Point mutations in a minibinder against a bacterial methyltransferase

The target is bacterial methylated-DNA--[protein]-cysteine S-methyltransferase.

Target sequence: MIRLDLCTEFQQKVLRTEHGIPRGHVSTYQRIAGYLGKPLGARAVGSALANNPFPLIIPCHRAIRSDRTLGGYQGGVGMKRALLEMESISFDDSGRVAAADFFY

Starting binder sequence: SHIERLEEAFLKENPHLSEIEKEYAKKIFERIEEKLGDSPKEEEIIDYLIKVLKEKGEDEVVEKLEYLKKKMPNDLELIIFEGIQALIYVEMNQ

All structures and binding outcomes described here come from computation, not experiment.

Trial 1. E82Q neutralizes a glutamate in binder helix 5 that lies against target Leu56 and Met79. The predicted effect is a probable improvement. Gln82 keeps both contacts, adds target Pro55 and hydrogen-bonds to target Tyr73. An amide likely suits this largely nonpolar patch better than a charge does. E82Q is carried into the parent sequence.

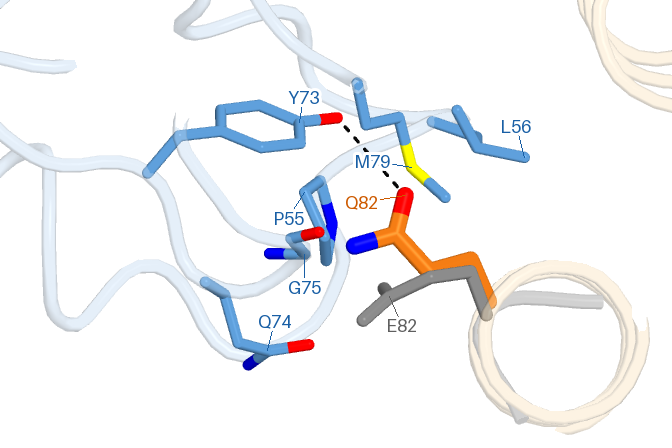
E82Q near target Pro55, Leu56, Tyr73 and Met79, with the old side chain gray, the new one orange and target residues blue. These views use one predicted model apiece and draw its polar contacts as dashes; the description keeps to bonds found in a majority of the models.

Trial 2. K64E reverses the charge of a helix 4 lysine that hydrogen-bonds to the backbone of target Leu56 and rests against target Leu56, Leu83 and Met86. Predicted affinity is greatly diminished versus the parent sequence. The variant cannot be placed reliably on the target, so its contacts are unknown. Glutamate's inability to donate the hydrogen bond may contribute.

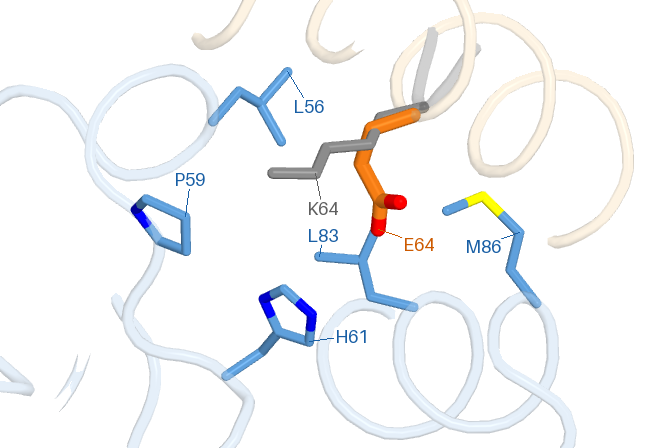
K64E laid onto the pose of the parent sequence, near target Leu56, Leu83 and Met86.

Trial 3. E58S shortens a binder loop residue that leans on target Ile57. Modelled binding suffers. Ser58 makes no lasting target contact, and binder Tyr89 loses target Ile58. Serine may be too small to cover the nonpolar Ile57 side chain.

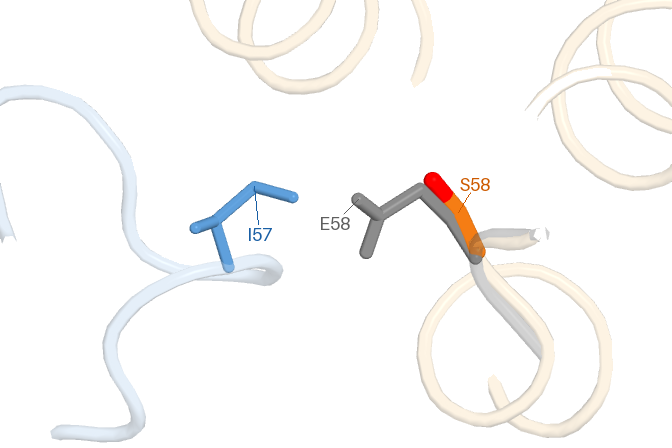
E58S beside target Ile57.

Trial 4. E58V replaces the same glutamate, next to target Ile57, with a branched nonpolar residue. With E58V in place, the binder is predicted to match the parent sequence, which is kept. Val58 only grazes Ile57. Together with the serine result, this suggests that some bulk matters here more than charge.

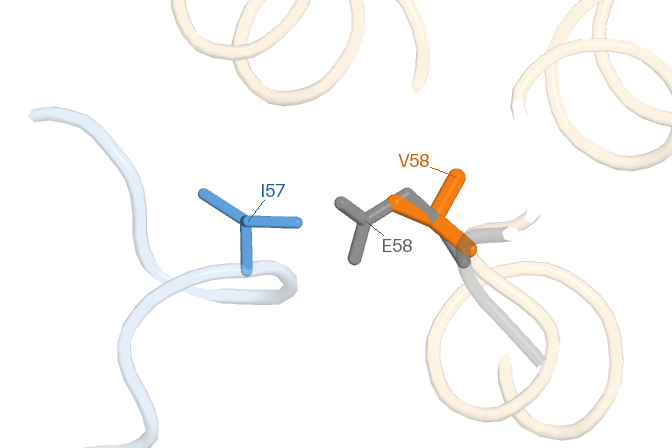
E58V beside target Ile57.

Trial 5. I88F enlarges a helix 5 residue in marginal contact with target Phe54. The prediction is a probable impairment. Phe88 settles against Phe54, while binder Glu58 loses target Ile57. Fitting the ring may shift the neighbouring interface, although the contacts do not establish a cause.

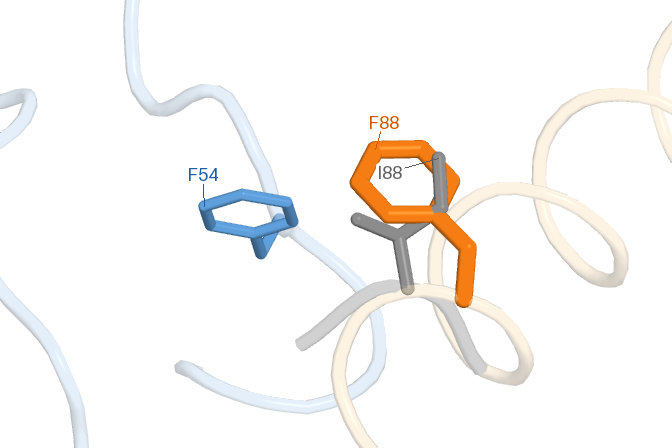
I88F next to target Phe54.

Trial 6. S18K places a long, positive side chain at a binder loop position that brushes target Leu6. Computed affinity is retained, and the mutation is not adopted. Lys18 also just brushes Leu6, and binder Met92 gains a contact with that leucine. Position 18 seems peripheral.

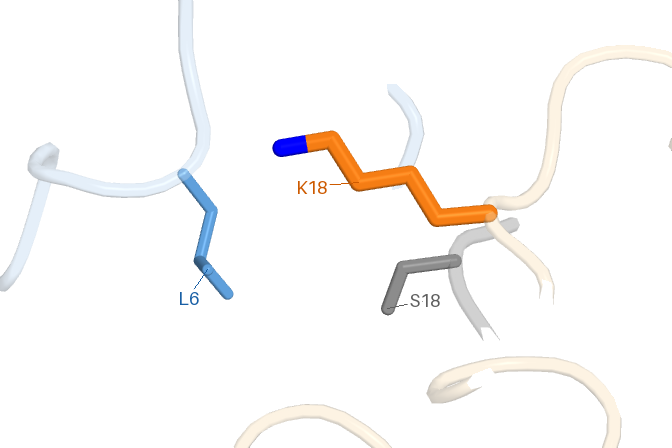
S18K near target Leu6.

Trial 7. E21L swaps a helix 2 glutamate that contacts target Leu6 for a hydrophobic residue. Predicted binding is essentially unaffected, so the parent sequence stands. Leu21 reaches both Leu6 and Phe54 of the target. Elsewhere, the binder gains contacts with target Asn51 and Pro53 and loses some with target Ile57 and Ile58, changes that may cancel.

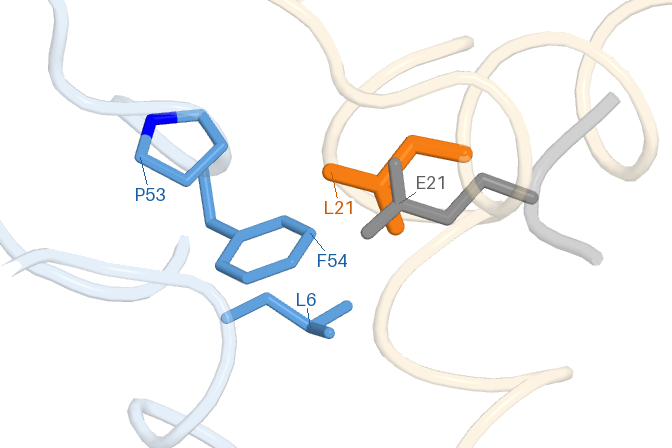
E21L with target Leu6, Pro53 and Phe54.

Trial 8. N93H alters a helix 5 asparagine that lies against target Arg3 and hydrogen-bonds to it. In the model, the variant appears to match the parent sequence, and Asn93 stays. His93 keeps the packing without the hydrogen bond, suggesting that this bond contributes little.

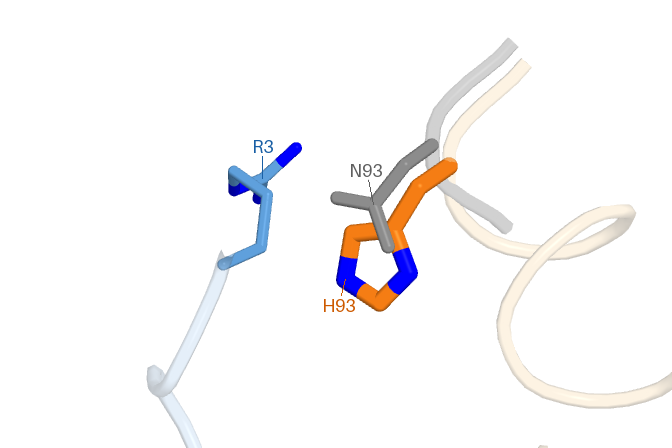
N93H beside target Arg3.

Trial 9. G83I adds a bulky side chain to a helix 5 glycine that scarcely reaches target Leu56. The computed result is a probable impairment. Ile83 engages Leu56 no better. Binder Leu78 gains target Gly75 and Met79, but binder Glu58 and Glu63 lose their packing against target Ile57 and Met86, respectively. The added bulk may disturb how the binder helices sit.

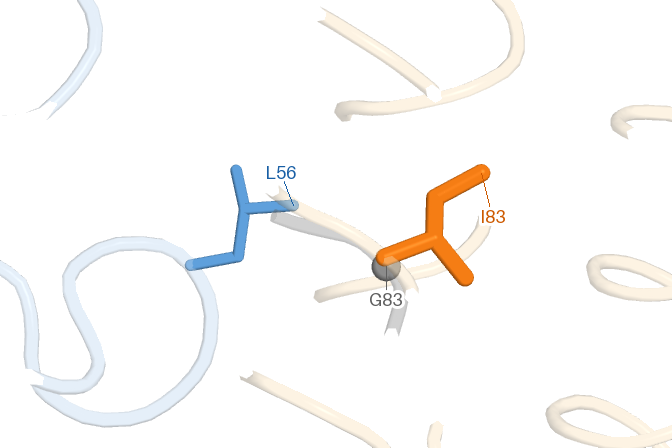
G83I near target Leu56.

Trial 10. Q82L removes the amide from binder Gln82, which hydrogen-bonds to target Tyr73 and contacts target Pro55, Leu56 and Met79. Expected affinity is diminished versus the parent sequence. Leu82 preserves the packing but cannot form the hydrogen bond. Since glutamine outperforms both glutamate and leucine, the site appears to prefer a neutral, polar group.

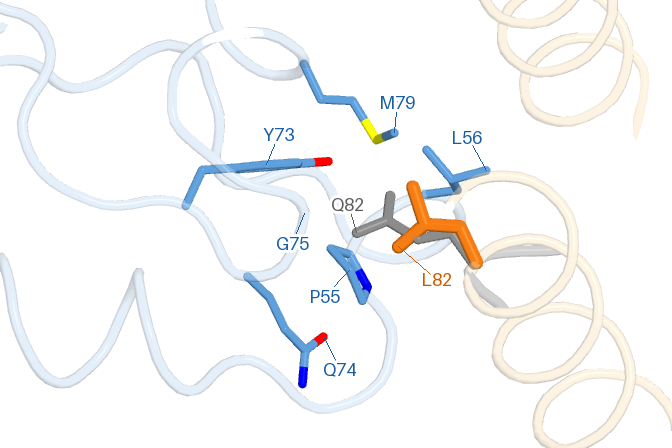
Q82L among target Pro55, Leu56, Tyr73 and Met79.

Trial 11. E63K reverses the charge of a helix 4 glutamate that forms a salt bridge with target Arg23 and touches target Met86. Predicted binding suffers. Lys63 loses the bridge and only skims Met86. Binder Glu60 pairs with Arg23 instead, but apparently does not make up for the lost pairing or the nearby positive charge.

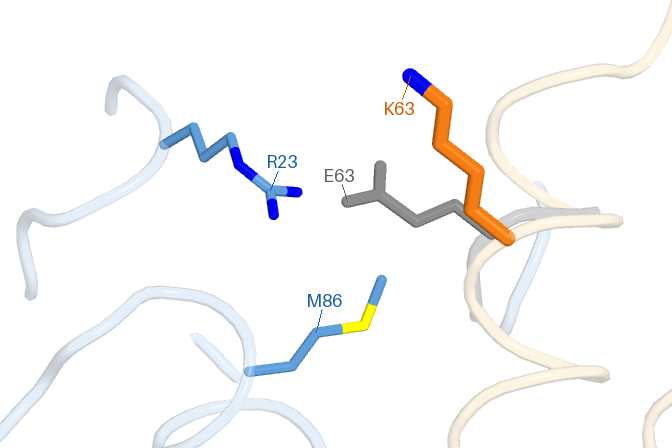
E63K with target Arg23 and Met86.

Trial 12. I79R puts a charge in place of a helix 5 isoleucine that grazes target Met79. With I79R, the binder is predicted to fall far short of the parent sequence. Arg79 has no stable target contact. So small a contact loss does not explain the result, and isoleucine may instead support the binder's own fold.

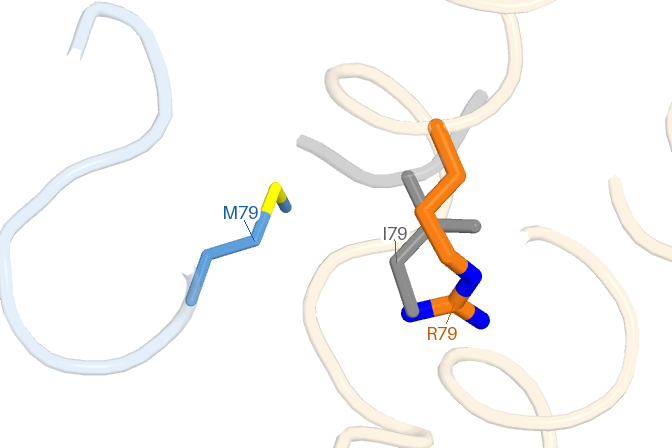
I79R near target Met79.

Trial 13. Y67S removes a helix 4 aromatic ring that covers target Ala82 and Met86. The prediction is a probable large impairment. Ser67 reaches only Met86, while binder Glu63 loses that methionine and binder Glu58 loses target Ile57. Serine likely offers too little surface to span this face of the target helix.

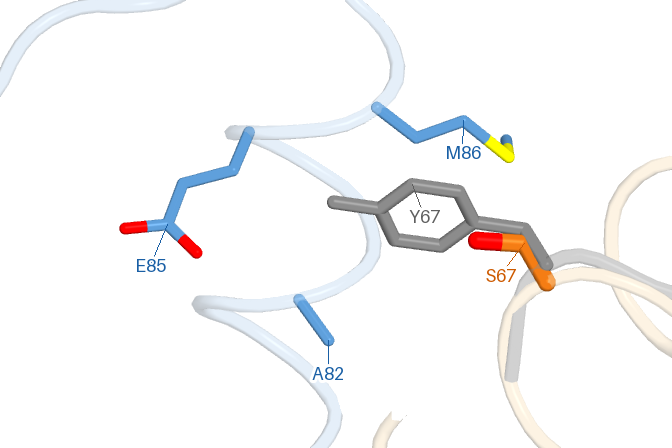
Y67S beside target Ala82, Glu85 and Met86.

Trial 14. K64L removes the amine of binder Lys64, which hydrogen-bonds to the target Leu56 backbone while its carbon chain lies among target Leu56, Leu83 and Met86. Modelled affinity drops far below that of the parent sequence. Leu64 retains the nonpolar contacts but lacks the hydrogen bond. Although contacts also shift elsewhere, both substitutions at this position point to that bond as important.

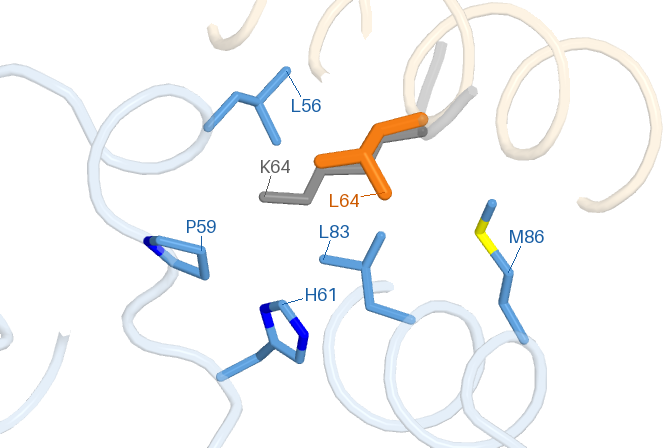
K64L among target Leu56, Pro59, His61, Leu83 and Met86.

Trial 15. L78H introduces a polar ring at a helix 5 leucine that lightly touches target Gly75 and Met79. Computed binding suffers. His78 makes similarly faint contacts, while binder Glu58 and Tyr89 lose target Ile57 and Ile58, respectively. The local contacts give no clear reason, so the effect may be indirect.

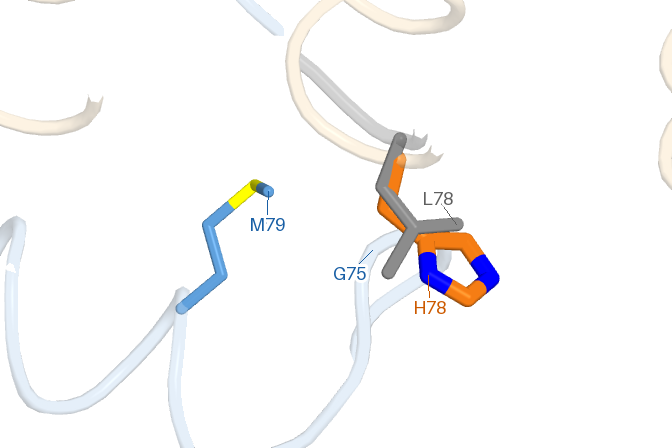
L78H near target Gly75 and Met79.

Trial 16. Q85K replaces a helix 5 glutamine that hydrogen-bonds to target Gln74. With Q85K in place, the binder is predicted to outbind the parent sequence. Lys85 hydrogen-bonds to the backbone of target Pro53 and lies along target Pro53 and Phe54. Binder Leu78 also regains target Gly75 and Met79, and binder Gln82 reaches Gly75. Lysine probably fits because its carbon chain covers nonpolar rings while its amine reaches a backbone carbonyl. Q85K joins E82Q in the parent sequence.

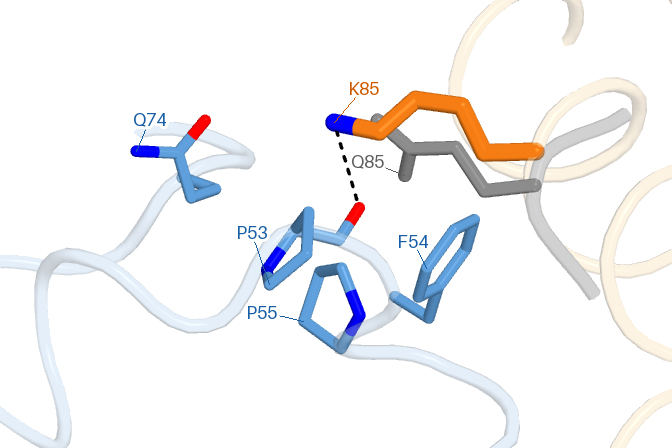
Q85K with target Pro53, Phe54, Pro55 and Gln74.

Trial 17. Y67L exchanges binder Tyr67, which rests on target Ala82 and Met86, for an aliphatic residue. The model indicates a probable large impairment. Leu67 keeps only Met86, and binder Met72 also loses target Ala82. Both leucine and serine miss that alanine, suggesting that the position needs the ring's reach and that hydrophobicity alone is insufficient.

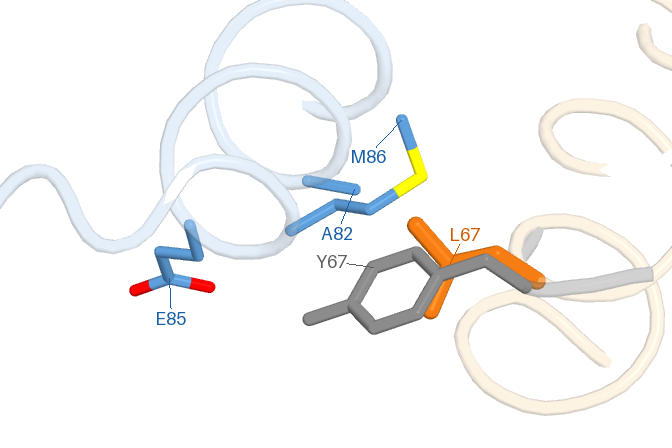
Y67L beside target Ala82, Glu85 and Met86.

Trial 18. K85R conserves the charge of binder Lys85, which hydrogen-bonds to the target Pro53 backbone and contacts target Pro53 and Phe54. Predicted affinity is diminished versus the parent sequence. Arg85 keeps both interactions with Pro53 but trades Phe54 for target Gln74, and binder Ala86 loses target Ile57. Packing against Phe54, which neither glutamine nor arginine achieves, may explain lysine's advantage.

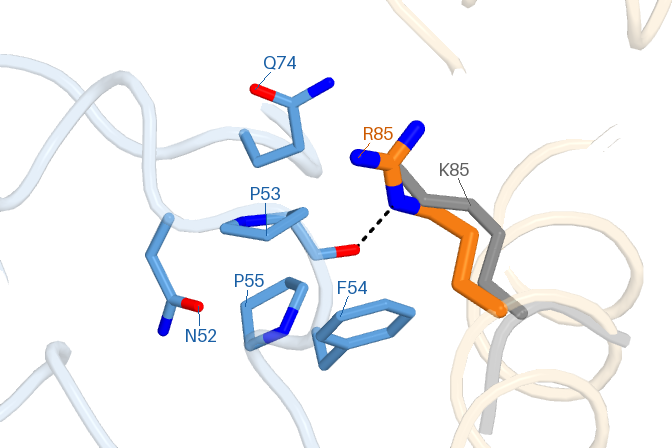
K85R with target Pro53, Phe54 and Gln74.

The best design overall is E82Q/Q85K. Its interface is modelled with confidence, and its predicted binding is far better than that of the starting design.

Final binder sequence: SHIERLEEAFLKENPHLSEIEKEYAKKIFERIEEKLGDSPKEEEIIDYLIKVLKEKGEDEVVEKLEYLKKKMPNDLELIIFQGIKALIYVEMNQ

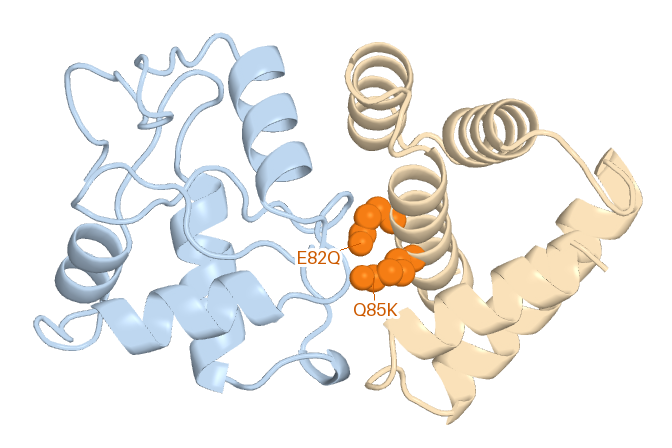
The final complex, with the target pale blue, the binder pale orange and the E82Q/Q85K side chains as orange spheres.

The predictions favour a binder whose helices 4 and 5 cover the target's nonpolar loop from Pro53 to Ile58 and its helical face from Met79 to Met86, while donating hydrogen bonds to the loop backbone. On binder helix 4, they favour lysine at 64 for the target Leu56 backbone, a tyrosine ring at 67 across target Ala82 and Met86, and an acidic residue at 63 opposite target Arg23. On helix 5, they favour a neutral amide at 82 and lysine at 85 against target Pro53 and Phe54. Binder Val61, Leu65, Leu68, Met72 and Tyr89 add packing, and binder Lys71 pairs with target Glu85, but no trial tests these positions.

Binder positions 18, 21 and 93 tolerate the mutations tried, with no predicted gain. The predictions weigh most heavily against replacing binder Lys64 or Tyr67, or putting arginine at 79. They also disfavour serine at 58, a positive charge at 63, histidine at 78, leucine at 82, arginine at 85 and added bulk at 83 or 88.